# Editing a minibinder against a Zhongshania HPt domain protein

Our target was an HPt domain-containing protein from Zhongshania: MSQNNKHTPESIDAQLAELQKGYISKLSEKLQAIMVLWNTYTANKNDADELHKLYRAVHSVAGTSAMLNITEVHQICAEIELILLQMLNPEADEISDHTKLHQLFSQLQILRSNHDFKAMPINLNEHLS

We began with this 63-residue minibinder: MSEEEEFIEVIESYPPDQSEPLKILLKRFLQYQKRRRKRYKKIKGKSSEEKMEEFFDFLEDIF

Modelled complex:
């Protein structure tokens, strides 16, 4: 019955798992696009427009992976996003940690290369801290 | 009307078989926004309209 999508959807848990799988099927391409933006940013003398493009791509993955409980991808992208936001803040007094940023992008590439996109089940009564 | 109630009202314009998963994703979005704000203290707060646009932008990536 692989083609019988006209019936009412399955349980909420099954619907959420289907959404997780659909997004995961796109993740390798999304992460590759992020890696290209990272390389472009560093190659173009750390251009501000390229930084903003990189931030938007990372922010999208960090937010969506949080919603869908794709935990390791979210954790790494949220750390990257924090550093990118600091770099984008015109009032920041801190020097950006480019070494940590390189480490985080390397971790993200390892997840991508291994297709290690584990989604944890979404608990209907879960409280996130 | 509370912020969550505004989002729920928009979600209920979607097909009925999708509204419950969407409500769960909304709860996760709002908790993510709270964690993000606490971690990024220098970010300006977002209006309810800006949050709603962002939520539906994420949904477009999911669907």
């Amino acid at each position: 019955m692989s083609q019988n999508n006209k019936h009412t959807p399955e349980s909420i848990d099954a619907q959420l798992a289907e959404l997780q799988k659909g997004y995961i099927s796109k993740l390798s391409e999304k992460l590759q696009a992020i890696m290209v933006l990272w390389n472009t940013y560093t190659a173009n003398k750390n251009d501000a427009d390229e930084l903003h493009k990189l931030y938007r791509a990372v922010h999208s993955v960090a937010g969506t992976s949080a919603m869908l409980n794709i935990t390791e991808v979210h954790q790494i992208c949220a750390e990257i996003e924090l550093i990118l936001l600091q770099m984008l803040n015109p009032e920041a007094d801190e020097i950006s940690d480019h070494t940590k940023l390189h480490q985080l992008f390397s971790q993200l590439q390892i997840l991508r290369s291994n297709h290690d996109f584990k989604a944890m089940p979404i608990n209907l009564n879960e409280h996130l801290s | 009307m509370s912020e969550e109630e505004e989002f729920i009202e928009v979600i209920e314009s979607y097909p009925p078989d999708q509204s419950e998963p969407l409500k769960i994703l909304l709860k996760r979005f709002l908790q993510y926004q709270k964690r993000r704000r606490k971690r990024y203290k220098k970010i300006k707060g977002k209006s309810s309209e800006e949050k709603m646009e962002e939520f539906f932008d994420f949904l477009e990536d999911i669907f």

The site was a largely helical surface. Helices 2 and 3 of the binder met around the target's Met67, with the target's Leu16 and Leu19 to one side. On the other, the end of helix 2 and the following loop reached the target's Glu81, Leu82 and Leu85.

Every structure and outcome you will meet here was computed, and none was measured. Edits always refer to the binder, and each design was compared with the parent, meaning the best design so far.

## R39Q+K42A

What R39Q+K42A did to predicted binding was essentially nothing. In helix 2, Gln39 gave up arginine's salt bridge to the target's Glu79, and in the loop, Ala42 lost a faint touch on the target's Asn89. Neither contact seemed essential, and the starting design remained the parent.

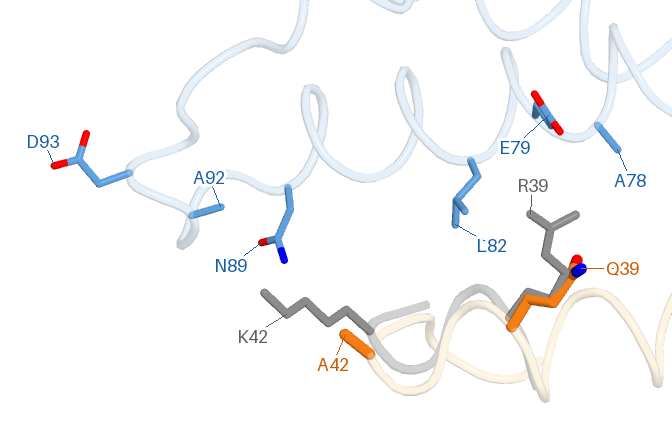
R39Q+K42A near the target's Glu79, Leu82 and Asn89, with old side chains gray, new ones orange and target residues blue. Here and below, any dashes link polar atoms that lie close in one sampled model; the text goes by what most predictions agree on, which may be fewer bonds.

## R28W+I62Q

For R28W+I62Q, predicted binding deteriorated sharply. The binder's Arg28, in helix 2, had hydrogen-bonded to the target's Asn69 and the backbone of Ala66 and Met67, and paired with Glu126. Tryptophan simply lay against Met67 and Ile122. In helix 3, Gln62 left isoleucine's place among the target's Leu19, Thr64 and Leu68 for Tyr23 and Lys26. An amide plausibly suited that greasy patch poorly, but we could not separate the edits.

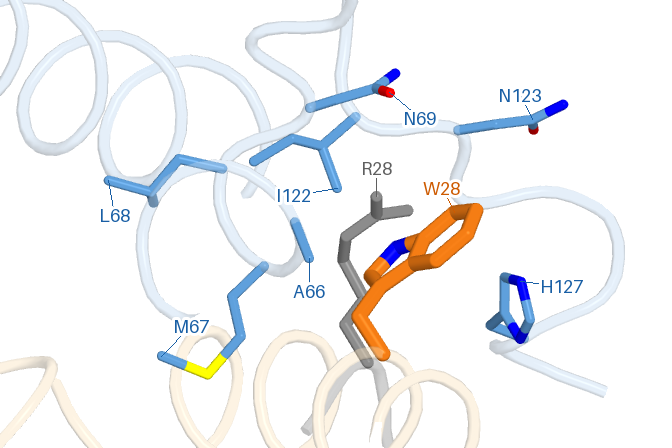
R28W beside the target's Ala66, Met67, Asn69 and Ile122.

## L25I+R28E+F29S

Next came L25I+R28E+F29S, and predicted affinity worsened greatly. All three original helix 2 residues had touched the target's Met67. The variant could not be placed reliably, so we had no new contacts to read. Losing an aromatic ring and bringing a negative charge near the target's Glu126 were both possible causes.

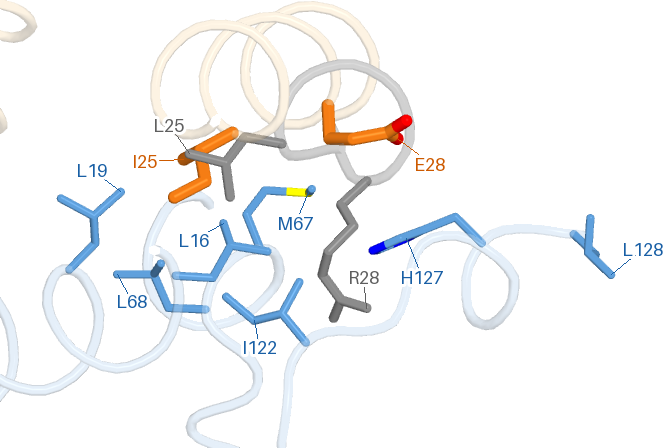
R28E+L25I with the target's Leu16, Leu19, Met67 and Leu68.

## I43F+I62M

The modelled grip of I43F+I62M was no tighter or looser than before. The loop's Phe43 rested on the target's Leu85, as isoleucine had. The binder's Met62, unlike glutamine, stayed with the target's Thr64 and Leu68, and also reached Met67. That suggested some freedom of shape at position 62, given a hydrophobic side chain.

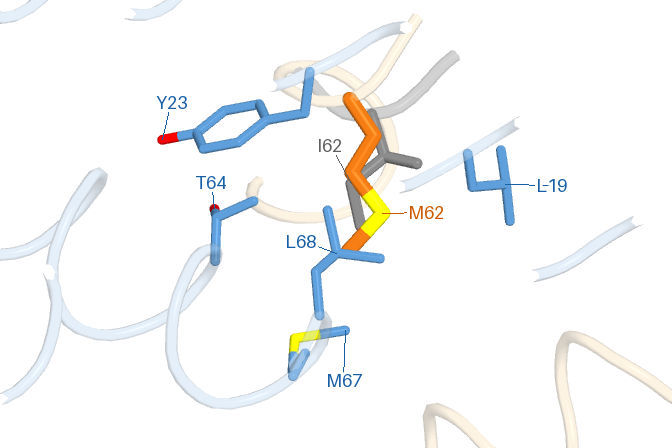
I62M among the target's Leu19, Thr64, Met67 and Leu68.

## Q31N+I43T

Q31N+I43T did little to predicted binding. Asn31, in helix 2, no longer grazed the target's His127, and the smaller Thr43 let go of the target's Leu85. Both positions appeared peripheral.

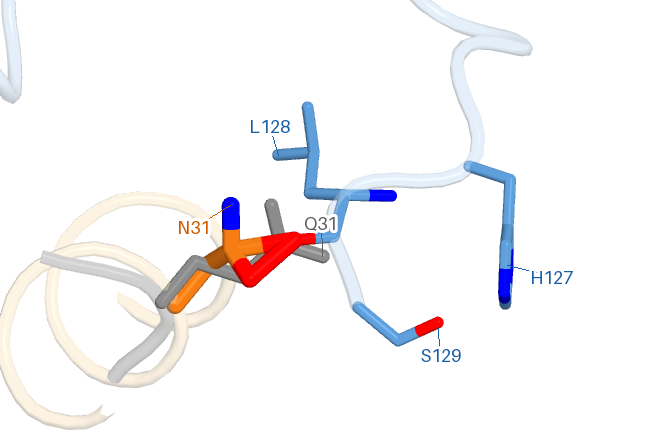
Q31N near the target's His127, Leu128 and Ser129.

## R28T+Y40K+I43W

For R28T+Y40K+I43W, computed binding persisted about unchanged. Thr28 kept a hydrogen bond to the backbone of the target's Met67 but lost arginine's other polar links. In the loop, Tyr40 had spanned the target's Glu81, Leu82 and Leu85; lysine retained only Leu82, while Trp43 just brushed Leu85. The binder's Phe58 and Ile62 gained contacts with the target's Thr64 and Met67 respectively, perhaps compensating.

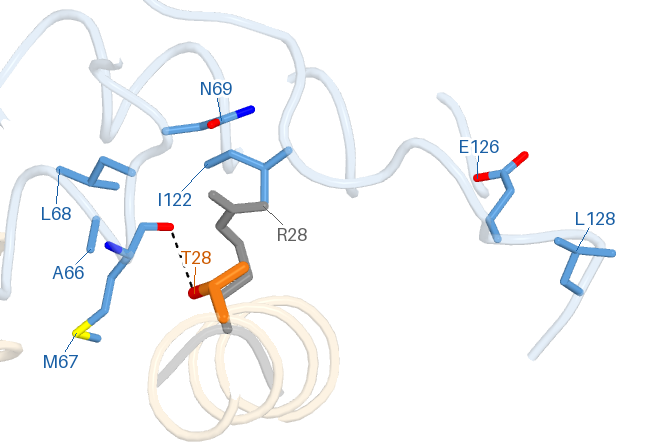
R28T beside the target's Ala66, Met67, Asn69 and Glu126.

## R39I+Y40W

With R39I+Y40W, predicted affinity was maintained. Ile39 traded the salt bridge for contact with the target's Leu82. Trp40 lost tyrosine's hydrogen bonds to the target backbone but covered Leu82, Leu85 and Gln86. Those leucines apparently accepted nonpolar partners without any net gain.

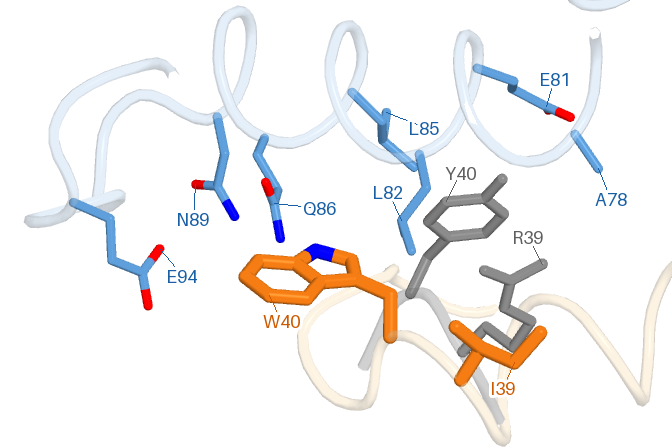
Y40W+R39I facing the target's Leu82, Leu85 and Gln86.

## R28Q+K42Q+F58Y

The predicted hold of R28Q+K42Q+F58Y matched the parent's. Gln28 still touched the target's Met67 and hydrogen-bonded to Asn69, while Gln42 bonded to the target's Asn89. In helix 3, Tyr58 kept phenylalanine's seat over the target's Ser60, Gly63 and Met67 and added a hydrogen bond to His59. As you can see, new hydrogen bonds did not guarantee progress.

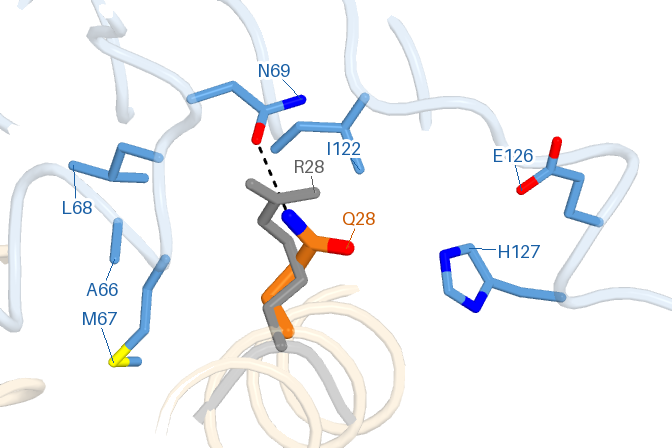
R28Q near the target's Met67, Asn69 and Ile122.

## D17R+R35K

D17R+R35K made essentially no difference to modelled binding. Position 17 skimmed the target's Gln15 with either charge, and Lys35 lost arginine's slight contact with the target's Ala66 and His74. These helix 2 positions probably had little to lose.

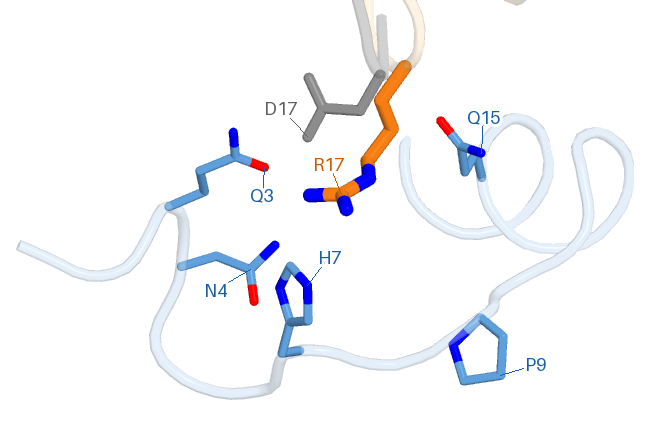
D17R near the target's His7, Pro9 and Gln15.

## R28L+D61E

For R28L+D61E, binding was predicted to hold steady. Leu28 lay against the target's Met67 and Ile122 with none of arginine's hydrogen bonds, so their absence alone was unlikely to explain the tryptophan design. In helix 3, Glu61 lost aspartate's hydrogen bonds but preserved the salt bridge to the target's Lys30.

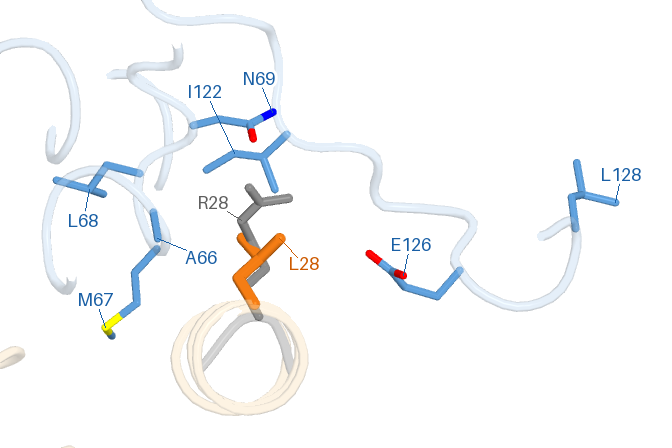
R28L beside the target's Met67, Asn69 and Ile122.

## K46R+F58Y

Then came K46R+F58Y, with predicted affinity maintained. The loop's Arg46 lost lysine's marginal contact with the target's His59, while Tyr58 again hydrogen-bonded to that histidine and covered Gly63. Tyrosine looked like an even exchange, and our parent was still the starting design.

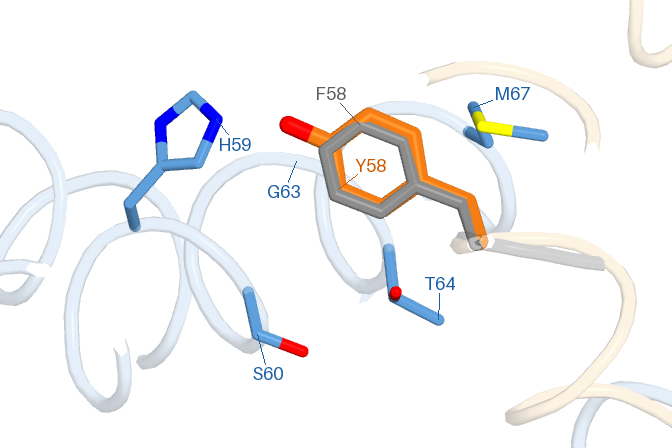
F58Y over the target's His59, Ser60, Gly63 and Met67.

## R36M+F58H

The predicted grip of R36M+F58H was tighter than before, and it became the parent. In helix 2, Arg36 had bonded to the target's Tyr55 and formed a salt bridge with Glu81; methionine instead lay along Glu81 and Leu82. His58 kept a ring over the target's Gly63, where the lack of a side chain leaves room, and added hydrogen bonds to Thr64 and the Ser60 backbone. A flat ring with polar nitrogens plausibly suited this spot, though either edit could have supplied the gain.

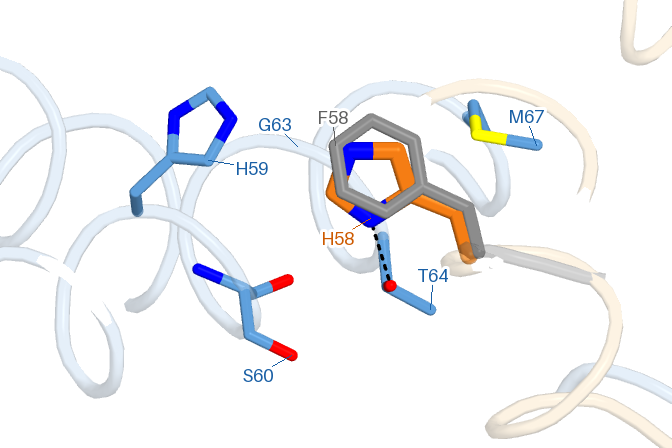
F58H over the target's Ser60, Gly63, Thr64 and Met67.

## R39I+H58T

What R39I+H58T did to predicted binding, relative to the new parent, was reduce it severely. Ile39 kept contact with the target's Leu82 but lost the Glu79 salt bridge. Thr58 touched the target's Thr64 and Met67, but left Ser60 and Gly63 and lost histidine's hydrogen bonds. Since R39I had been tolerated in another design, the missing ring was the likelier cause. We kept His58.

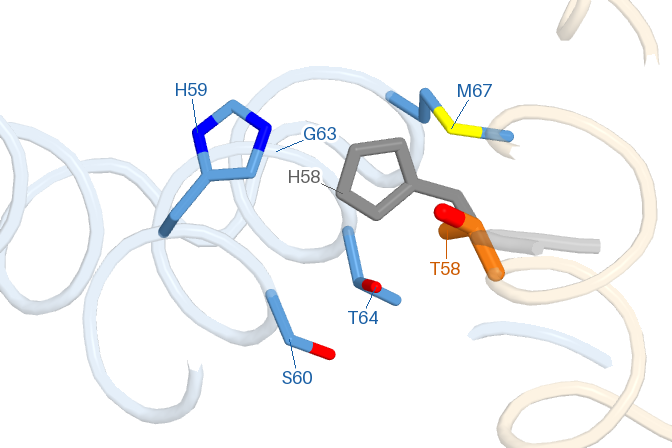
H58T near the target's Ser60, Gly63, Thr64 and Met67.

## P21V+Y40M+G45P

For P21V+Y40M+G45P, predicted binding improved, and all three edits passed into the parent. Val21, in helix 2, touched the target's Gln15 as proline had. Tyr40 had by now shifted toward the target's Leu85, Gln86 and Asn89; flexible, nonpolar methionine settled against Leu82 and Leu85. Pro45, like glycine, made no lasting contact, though it may have stiffened the loop. The contacts did not single out one edit.

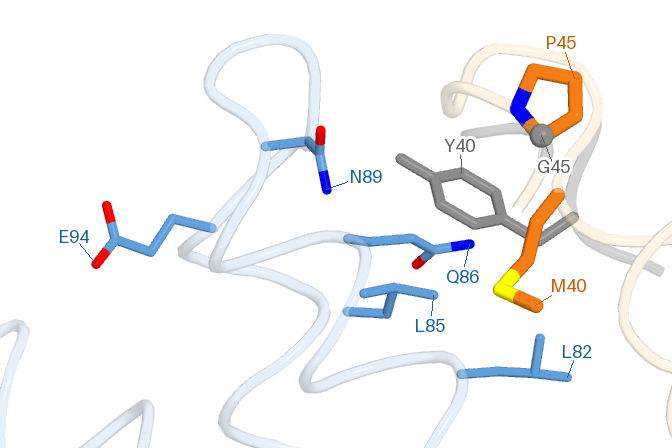
Y40M+G45P with the target's Leu82, Leu85 and Asn89.

## D17E+Y32D+I43L

With D17E+Y32D+I43L, computed affinity stayed level, and the parent stood. Glu17 reached the target's Lys6, and Leu43 matched isoleucine's contacts with the target's Leu85 and Asn89. In helix 2, Tyr32 had covered the target's Gly63, Ala66 and His74 and bonded to Glu81, whereas aspartate kept only Ala66. The contacts did not explain why this cost so little.

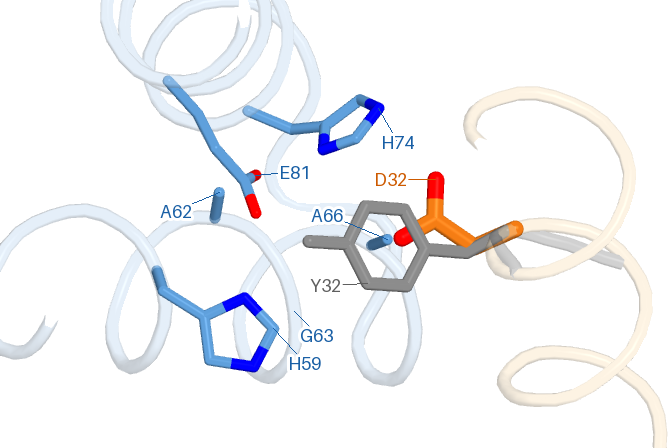
Y32D facing the target's Gly63, Ala66, His74 and Glu81.

## R28Q+M36L

The modelled grip of R28Q+M36L was about the same as the parent's. Gln28 shed arginine's hydrogen bonds but stayed against the target's Met67 and Ile122. Leu36 kept the target's Glu81 and lost Leu82. Neither arginine nor methionine seemed uniquely required, and the parent was retained.

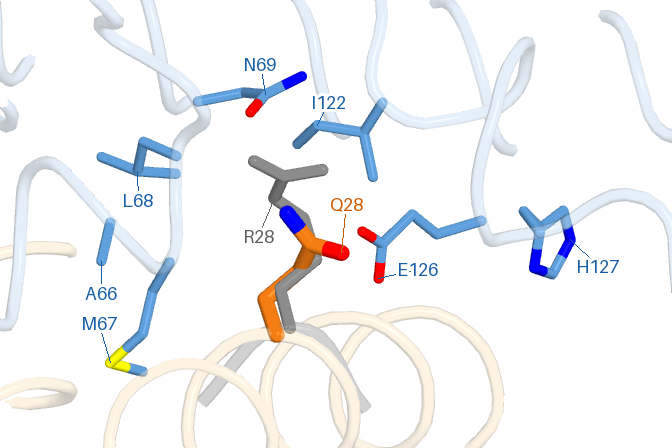
R28Q beside the target's Met67, Asn69, Ile122 and His127.

## The design with P21V+R36M+Y40M+G45P+F58H

Our best design carried these five edits, had a confidently modelled interface and was predicted to bind better than the start: MSEEEEFIEVIESYPPDQSEVLKILLKRFLQYQKRMRKRMKKIKPKSSEEKMEEFFDHLEDIF

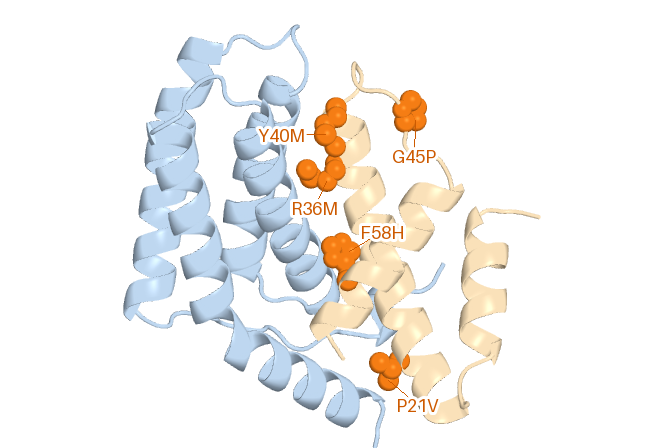
The whole final complex, with the target pale blue, the binder pale orange and the side chains changed from the start as orange spheres.

So what did this target want? The predictions favored nonpolar cover around its Met67, supplied by the binder's Leu25, Phe29 and Phe55, although those residues were never tested singly. They favored a ring at binder position 58 over the target's Gly63, with histidine in the best design, and a hydrophobic residue at 62, isoleucine or methionine, by the target's Thr64 and Leu68.

Binder position 28 always touched Met67 in the reliable models and accepted arginine, glutamine, threonine or leucine. Methionines at 36 and 40, toward the target's Leu82 and Leu85, came with the predicted gains, always alongside other edits. Binder positions 17, 31, 35, 42, 43 and 46 were forgiving, and individual salt bridges often seemed dispensable.

The predictions argued against threonine in place of the ring at 58, against tryptophan at 28 together with glutamine at 62, and against L25I+R28E+F29S, which altered three neighbours of the target's Met67 at once.